The target is an F5/8 type C domain-containing protein from Heterotrichida, a group of ciliates, and the sequence shown may be one domain of it. Domains of this family are typically compact β-sandwiches with loops projecting from one end. The binder is an antibody Fv, a heavy-chain variable domain paired with a light-chain one. Every structure and every effect on binding described here was computed; none was measured at the bench.

Target sequence: MAKVLMSTSYDPNFPPENVLTNNTKEFWMSTGLFPQEILLSLSSPSTPRNLRLACSNVRHVVIEGCEGNHLGNFTKVGETEIGSNGGDIQKETVDLNVSRPVNFLKIVFLSGWDEFISVHLVKVD

Starting design, heavy then light chain: VH: DVKLQESGGGSVKLGGSLKLSCVVSGFEFDEHIMSWVRQTPEKRLELVAVIDQDGSKTYYPDNVKGRFTISRDNAENTLYLQMSSLKSEDTALYYCAREYPGQFIISYWGQGTSVTVSS VL: DIQLTQSPASLAVSLGQRATISCRASQSVDLGRITLLHWYQHKPGQPPKLLIKYAKKLESGVPARFSGSGSGTDFTLNIHPVEEEDTATYYCQHGFKLPRTFGGGTKLEIK

Here is the predicted structure of the unmutated complex.
């Protein structure tokens, strides 16, 4: 079971943990300027193949991975640009290039289509 | 194309009941918070009820709480408003409305269905 | 509940001139840097139409002669130049918390 270690935005009604509930009606929202980040700790070292997102107003996303038991150097393992979908829910699967097991994933939202983004689901496969 | 079509309005006596329906198309209904908003004869807009994506959470302002029930059937793409114990203040044009997901904005409105409560 | 007070209640403006509509909230509608105050245009016989999001951002397809300003509790909708098709009632609405309340409306007429 992945856990949220950190996010760059926090509102008690829309906490970052909402992205892990498998319930897309709950969401995390950005409350500051881009870039916005969510840092995940994986339950065990793994080589995930993809990351699934359900979100709104997200545009440019980079996924970074970090090996080892401690936070260290992050390297890019995936990237995509997501169309606006007219303001409706965006559903995207980002292929990951993870060659060695990672303990941490960072989702970096570099830009969006509107004043803020919402993230409703993050699923690591 | 997004479409919201209300029906079920009409004339009803004080204390009576009425059920409104809104059939929707052109979007994934179960991904959207839905609401009923009414326009009074004085041209004021008032939120009447809110229902979340799967129907598990609802909200009512105090002036309709206990008298109105919002519900949805996601399989039939239909939103409902059951109104009871109707008062003259409930006379209005009732709109079915849809929010953008996670954005706190009503994105689309229907044409409205008229409810007249008479003594 | 947050009360939104619009002024004036009605406004008559000559074609090509500026219309200015005010909305005042009983408490701040800012969520951090994000202002949850929106403007709608409502013409008889049509559904309400979203004009301005987050106090200042034009909804797609809305002409540039519409503009919004303000934050916290004081907000303004401007229409310049006013055109024939702008005859409508304009409402502010907050998304800050439930219930999402509306201003009382401002009726705009062209002289």
């Amino acid at each position: 079971m992945a856990k949220v270690l950190m996010s760059t935005s926090y509102d008690p009604n829309f906490p970052p943990e909402n992205v892990l509930t498998n319930n897309t009606k709950e969401f995390w929202m950005s409350t500051g300027l881009f870039p916005q980040e969510i840092l995940l700790s994986l339950s065990s070292p793994s080589t995930p193949r993809n990351l699934r997102l359900a979100c709104s107003n997200v545009r440019h996303v980079v996924i970074e991975g970090c090996e080892g038991n401690h936070l260290g150097n992050f390297t890019k393992v995936g990237e995509t640009e997501i169309g606006s979908n007219g303001g409706d829910i965006q559903k995207e699967t980002v292929d990951l290039n993870v060659s060695r097991p990672v303990n941490f994933l960072k989702i970096v939202f570099l830009s969006g289509w509107d004043e803020f983004i919402s993230v409703h689901l993050v699923k690591v496969d | 194309d997004v479409k919201l079509q209300e029906s079920g309005g009409g004339s009803v006596k004080l204390g009576g009941s009425l059920k409104l329906s809104c059939v929707v198309s052109g979007f994934e209904f179960d991904e959207h918070i839905m609401s009923w908003v009414r326009q009074t004869p004085e041209k004021r807009l008032e939120l009447v009820a809110v229902i979340d994506q799967d129907g598990s959470k609802t909200y009512y302002p105090d002036n309709v709480k206990g008298r109105f029930t919002i519900s949805r059937d996601n399989a039939e793409n239909t939103l409902y408003l059951q109104m009871s114990s109707l008062k003259s203040e409930d006379t209005a044009l009732y709109y079915c409305a849809r929010e953008y997901p996670g954005q706190f904005i009503i994105s689309y409105w229907g044409q409205g269905t008229s409810v007249t409560v008479s003594s | 509940d947050i009360q939104l007070t619009q002024s004036p209640a009605s406004l008559a403006v000559s074609l090509g001139q500026r219309a200015t509509i005010s909305c005042r909230a009983s408490q701040s509608v800012d969520l951090g840097r994000i202002t949850l105050l929106h403007w709608y245009q409502h013409k008889p016989g049509q559904p309400p139409k979203l004009l301005i999001k987050y106090a200042k951002k034009l909804e797609s397809g809305v002409p540039a002669r519409f503009s919004g300003s303000g934050s916290g509790t004081d907000f303004t909708l401007n229409i310049h130049p006013v055109e024939e098709e702008d005859t409508a009632t304009y409402y502010c609405q907050h998304g800050f918390k439930l219930p999402r309340t509306f201003g009382g409306g401002t009726k705009l007429e062209i002289k």

Residues are numbered sequentially along each chain. Binder residues carry the prefix H: or L:, and target residues are called the target's. The site is built mostly from loops. One part is basic, with the target's Lys25 and, on a strand, Lys91. A greasy patch gathers the target's Phe14, Phe27, Met29 and Phe116. Gly86 and Gly87 form a stretch with no side chains, followed by Asp88 and Ile89, and an acidic edge is formed by Asp114 and Glu115. In the starting model the heavy chain covered the basic part and the glycine stretch, the light chain covered the acidic edge, and both reached the greasy patch.

### Candidate 1: H:Glu31 and H:Asp54

This candidate carried aspartate in place of H:Glu31 and tyrosine in place of H:Asp54. H:Glu31, in the first heavy-chain loop, packed against the target's Ile89 and formed a salt bridge with its Lys91. H:Asp54, in the second loop, lay against the target's Lys25 and paired with its charge. Grafting both substitutions onto the starting design was predicted to loosen its grip on the target severely, so the starting design remained the running best. The variant's pose was too uncertain for new contacts to be read. Tyrosine has no negative charge to offer a lysine, which may be part of the cause, but the two substitutions were not tested apart.

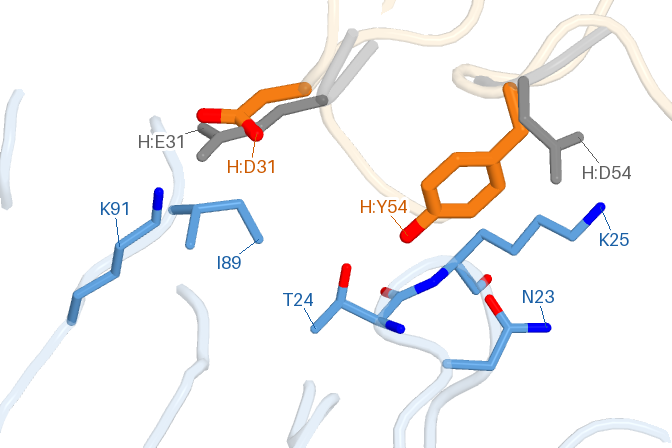
Close-up of tyrosine in place of H:Asp54 and aspartate in place of H:Glu31, laid onto the earlier design's pose, with the old side chains gray, the new ones orange, and the target's Asn23, Thr24, Lys25, Ile89 and Lys91 blue. The close-ups each come from a single predicted structure, whose polar contacts are dashed; the text follows the consensus of the predictions, so the two can differ.

### Candidate 2: H:Pro101 and L:Lys53

Here histidine stood in place of H:Pro101 and alanine in place of L:Lys53. H:Pro101, in the third heavy-chain loop, packed on the target's Asp88 and Ile89. L:Lys53, a framework residue beside the second light-chain loop, formed a salt bridge with the target's Asp114. Together, histidine at H:101 and alanine at L:53 were predicted to weaken binding to the target greatly, and the running best was kept. Again the model settled on no reliable pose. Alanine cannot pair with an aspartate, so a lost salt bridge is one plausible factor; the share due to histidine is unknown.

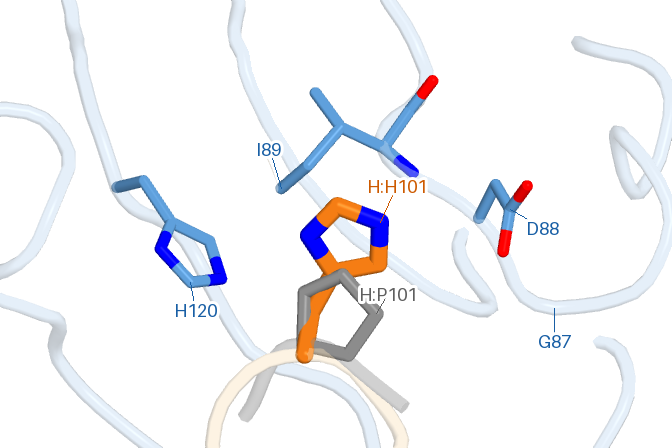
Close-up of histidine in place of H:Pro101, laid onto the earlier design's pose, with the target's Gly87, Asp88, Ile89 and His120.

### Candidate 3: H:Phe104

The single substitution was valine in place of H:Phe104. This third-loop phenylalanine sat in the greasy patch, touching the target's Phe14, Phe27, Met29 and Phe116. By the model's reckoning, the valine variant was a far weaker binder than the running best, which therefore stood. No dependable pose emerged to show what valine would touch. It is smaller than phenylalanine and has no aromatic ring, so it probably fills the patch less well.

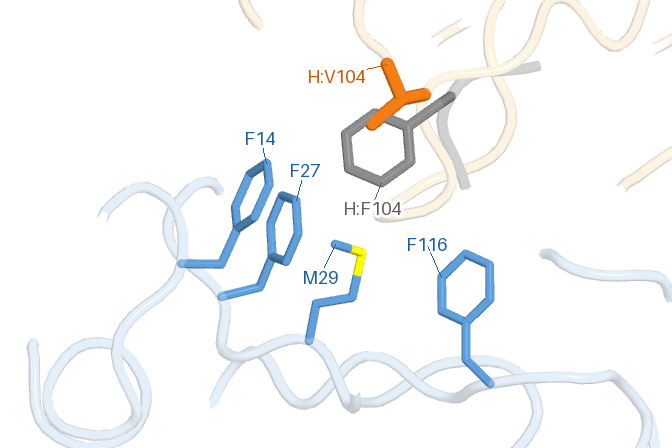
Close-up of valine in place of H:Phe104, with the target's Phe14, Phe27, Met29 and Phe116.

### Candidate 4: H:Tyr100

Asparagine took the place of H:Tyr100, a third-loop residue that packed on the target's Gly87. One would expect the asparagine variant, on the model's evidence, to bind the target more tightly than the running best, by a clear margin. It became the new running best. Asparagine still packed on the target's Gly87, while nearby H:Pro101 lost its packing on Asp88. The contacts alone do not account for the gain; a smaller, polar side chain may simply suit the glycine stretch better.

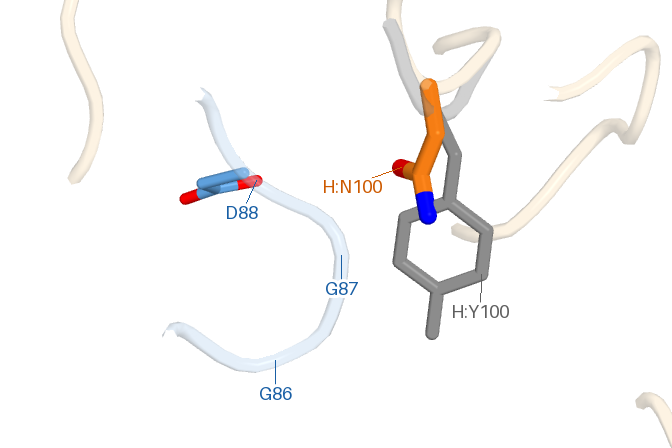
Close-up of asparagine in place of H:Tyr100, with the target's Gly86, Gly87 and Asp88.

### Candidate 5: H:Ile33 and L:Pro99

Two substitutions came together: valine in place of H:Ile33, in the first heavy-chain loop, and arginine in place of L:Pro99, in the third light-chain loop. Neither original residue had a steady contact with the target. With the running best as the baseline, the pair was predicted to raise affinity for the target, a clear improvement, and both were carried forward. The new residues made no steady contact either. The one change at the interface was that L:Ile34 now also packed on the target's Met29. That is too little to explain the result, and nothing shows which substitution mattered.

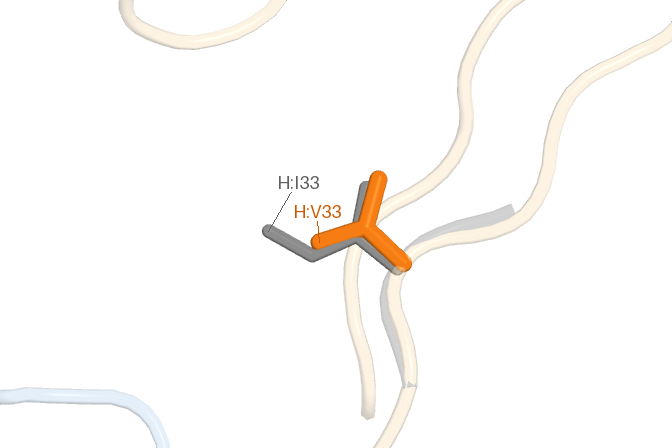
Close-up of valine in place of H:Ile33, with no target residue close enough to be drawn.

### Candidate 6: H:Asn100

Position H:100 was revisited with leucine in place of H:Asn100, which was packing on the target's Gly87. In the leucine variant, predicted recognition of the target was far poorer than in the running best, and asparagine was retained. Leucine kept the packing on Gly87, and H:Gln103 even gained a hydrogen bond to that glycine's backbone. On the light chain, however, L:Leu31 lost the target's Phe14 and L:Ile34 lost Met29. Leucine is no larger than the tyrosine that first stood here, so its lack of any polar group is the likelier drawback.

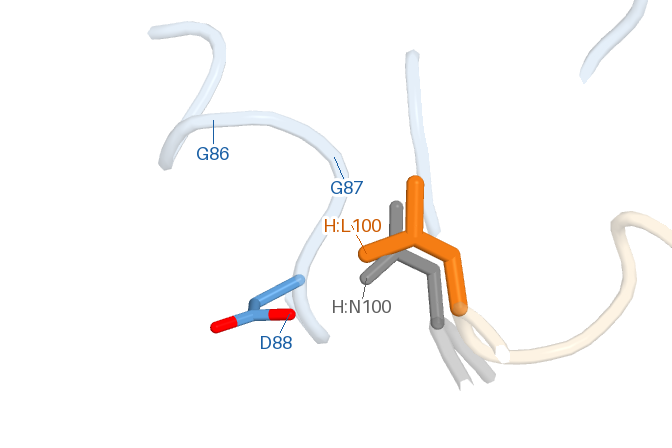
Close-up of leucine in place of H:Asn100, with the target's Gly86, Gly87 and Asp88.

### Candidate 7: H:Pro101 and L:Leu31

This candidate had asparagine in place of H:Pro101 and threonine in place of L:Leu31. In the running best, H:Pro101 packed on the target's Ile89 and its backbone hydrogen-bonded to Ser56. L:Leu31, in the first light-chain loop, packed on the target's Phe14 and Met29. Grafting the two onto the running best was predicted to loosen its grip on the target by a wide margin, and neither was kept. The new pose could not be trusted in detail. Both replacements are more polar than the residues they displaced, which may suit these greasy contacts poorly, though the pair cannot be split.

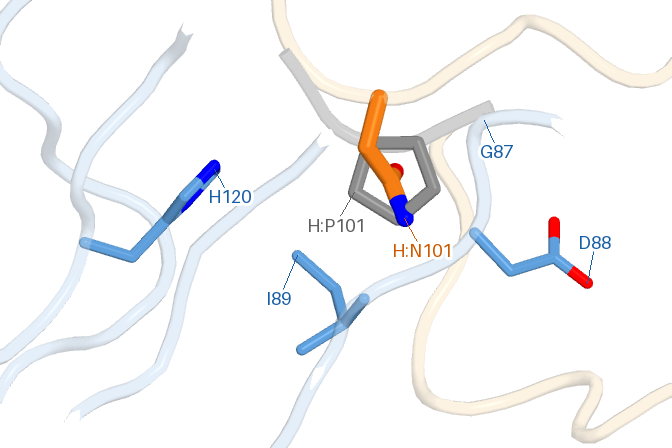
Close-up of asparagine in place of H:Pro101, with the target's Gly87, Asp88, Ile89 and His120.

### Candidate 8: L:Lys57

Isoleucine was placed in place of L:Lys57, a second-loop light-chain residue in a salt bridge with the target's Asp114. Isoleucine at L:57 in the binder was predicted to weaken binding to the target greatly, so the lysine stayed. The new side chain packed on the target's Glu115, but the salt bridge was gone, and both H:Phe104 and L:Leu31 lost their packing on Met29. The likely reason is the loss of a positive charge facing an acidic edge.

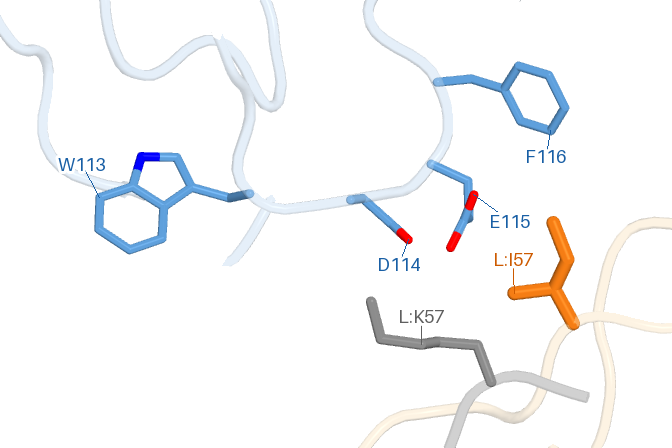
Close-up of isoleucine in place of L:Lys57, with the target's Trp113, Asp114, Glu115 and Phe116.

### Candidate 9: L:Asp30

Glutamate was tried in place of L:Asp30, a residue of the first light-chain loop with no steady contact with the target. By the model's reckoning, the glutamate variant was about as good a binder as the running best, which was left unchanged. Glutamate made no steady contact either. The substitution keeps the charge and adds only a little length, in keeping with so small an effect.

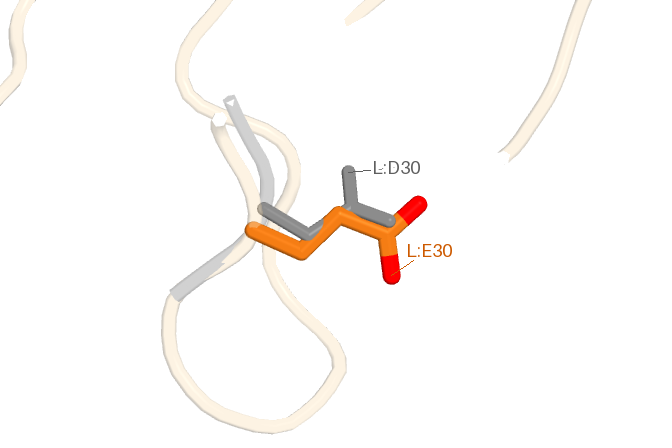
Close-up of glutamate in place of L:Asp30, with no target residue close enough to be drawn.

### Candidate 10: L:Ile34

Tyrosine replaced L:Ile34, which packed on the target's Met29 and Phe116 from the first light-chain loop. One would expect the tyrosine variant, from the computed result, to bind the target more weakly than the running best, and isoleucine was kept. Tyrosine packed on the target's Thr31, Glu115 and Phe116 and hydrogen-bonded to the backbone of Glu115. Against that, contact with Met29 disappeared, and L:Tyr54 no longer packed on Glu115. The bulkier ring perhaps gained its contacts at the expense of its surroundings.

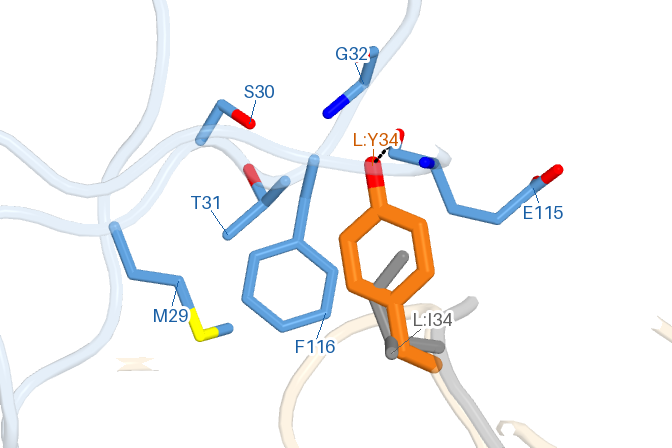
Close-up of tyrosine in place of L:Ile34, with the target's Met29, Ser30, Thr31, Gly32, Glu115 and Phe116.

### Candidate 11: L:Tyr54

This candidate carried isoleucine in place of L:Tyr54, a second-loop light-chain residue lying against the target's Glu115 and Phe116. With the running best as the baseline, isoleucine at L:54 was predicted to lower affinity for the target, a clear loss, and tyrosine remained. Isoleucine touched the same two target residues, and the light chain gained contacts: L:Leu31 with Asp11, L:Ile34 with Thr31, and a backbone-to-backbone hydrogen bond between L:Arg33 and Thr31. H:Phe104, however, lost the target's Phe116. The missing aromatic ring may matter more than the count of neighbors suggests.

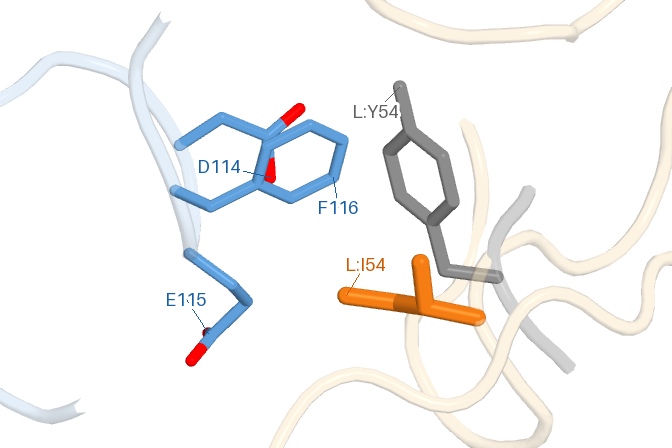
Close-up of isoleucine in place of L:Tyr54, with the target's Asp114, Glu115 and Phe116.

### Candidate 12: H:Asn100 and H:Phe104

Two third-loop positions changed at once, with proline in place of H:Asn100 and leucine in place of H:Phe104. Asparagine packed on the target's Gly87; phenylalanine touched Phe14, Phe27, Met29 and Phe116. In the double variant, predicted recognition of the target was far poorer than in the running best, and both original residues stayed. Proline made only marginal contact with Gly87, and leucine kept Phe14 and Met29 but lost Phe27 and Phe116. H:Gln103 also lost its hydrogen bond to the target's Asn57, and a new salt bridge between H:Lys57 and Glu26 did not make up the difference. Leucine's lack of an aromatic ring is a likely contributor, though proline's share cannot be separated.

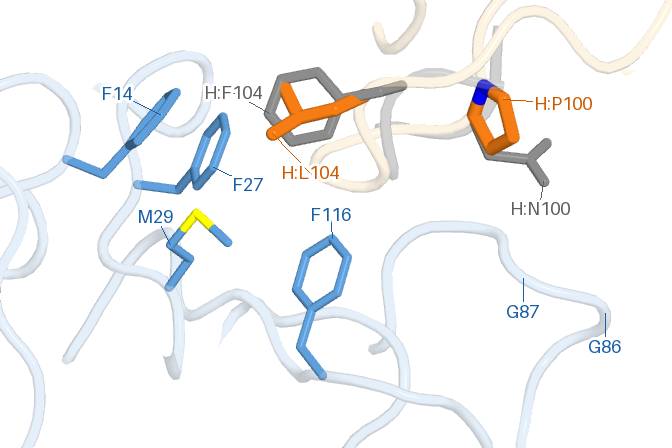
Close-up of leucine in place of H:Phe104 and proline in place of H:Asn100, with the target's Phe14, Phe27, Met29, Gly86, Gly87 and Phe116.

### Candidate 13: H:Glu99

Aspartate was introduced in place of H:Glu99, a third-loop residue without steady contact with the target. Grafting this substitution onto the running best was predicted to improve its grip on the target, by a clear margin, and the variant became the new running best. Aspartate itself touched nothing steadily, but its neighbors shifted. H:Pro101 packed on the target's Asp88 again, and H:Gln103 gained packing on Phe116 and a hydrogen bond to the backbone of Gly87. In exchange, H:Asn100 lost its packing on Gly87, H:Gln103 its bond to Asn57, and H:Phe104 its contact with Met29. So mixed a balance does not clearly explain the gain.

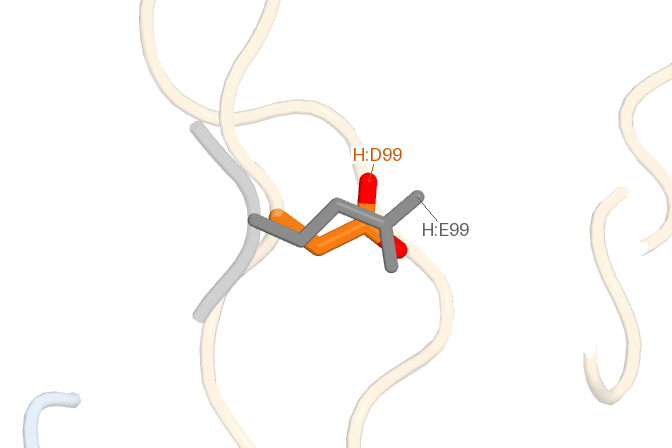
Close-up of aspartate in place of H:Glu99, with no target residue close enough to be drawn.

### Candidate 14: H:Lys57 and H:Pro101

The substitutions were aspartate in place of H:Lys57, a second-loop residue without steady target contact, and histidine in place of H:Pro101, which packed on the target's Asp88 and Ile89 while its backbone hydrogen-bonded to Ser56. Aspartate at H:57 with histidine at H:101 was predicted to weaken binding to the target greatly, and neither was adopted. Histidine kept both packing contacts and added packing and a hydrogen bond to the target's His120. Elsewhere, L:Arg33 lost its salt bridge with Glu115, and H:Gln103 lost its bond to the backbone of Gly87. Those losses may outweigh the gains, but the pair leaves the cause open.

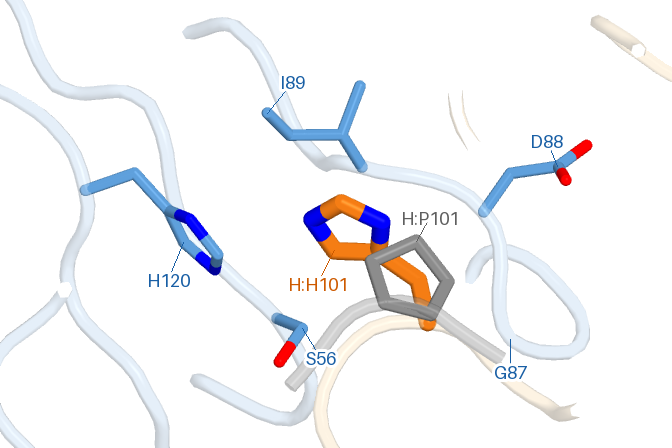
Close-up of histidine in place of H:Pro101, with the target's Ser56, Gly87, Asp88, Ile89 and His120.

### The resulting design

The overall best was the design from candidate 13, predicted to bind far better than the starting one. It differs by valine at H:33, aspartate at H:99, asparagine at H:100 and arginine at L:99.

Final design, heavy then light chain: VH: DVKLQESGGGSVKLGGSLKLSCVVSGFEFDEHVMSWVRQTPEKRLELVAVIDQDGSKTYYPDNVKGRFTISRDNAENTLYLQMSSLKSEDTALYYCARDNPGQFIISYWGQGTSVTVSS VL: DIQLTQSPASLAVSLGQRATISCRASQSVDLGRITLLHWYQHKPGQPPKLLIKYAKKLESGVPARFSGSGSGTDFTLNIHPVEEEDTATYYCQHGFKLRRTFGGGTKLEIK

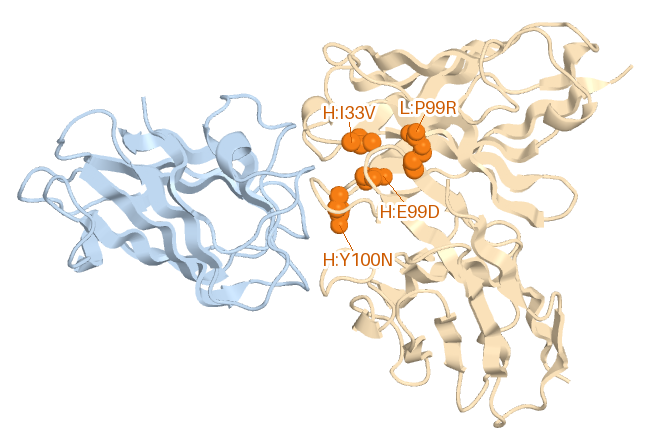
The whole final complex, with the target pale blue, the binder pale orange, and the side chains that differ from the start shown as orange spheres.

### What this target wants from a binder

The predictions favor a binder that matches each part of the site in kind. For the greasy patch, they favor phenylalanine at H:104: valine alone was far worse, and leucine fared no better in company with proline. Beside it, isoleucine at L:34 was preferred to tyrosine, and tyrosine at L:54 to isoleucine, so greasiness alone is not enough; size and aromaticity have to suit each position.

Facing the acidic edge, lysine at L:57 is the best-supported charge, since its replacement by isoleucine was tested alone. L:Lys53 probably plays a similar part, but it was changed only alongside H:Pro101. Facing the target's Lys25 and Lys91, acidic residues at H:54 and H:31 look sensible, with the same caution that they were changed together.

Along the glycine stretch, asparagine at H:100 was favored over both tyrosine and leucine. Proline at H:101 is best left alone: histidine and asparagine there always accompanied large predicted losses, though never without a second substitution. Residues that do not touch the target can still matter, as aspartate at H:99 suggests, while L:30 tolerated either acid. What to avoid, then, is removing a charge that faces its opposite, shrinking the central aromatic, or putting a purely greasy side chain against the glycines.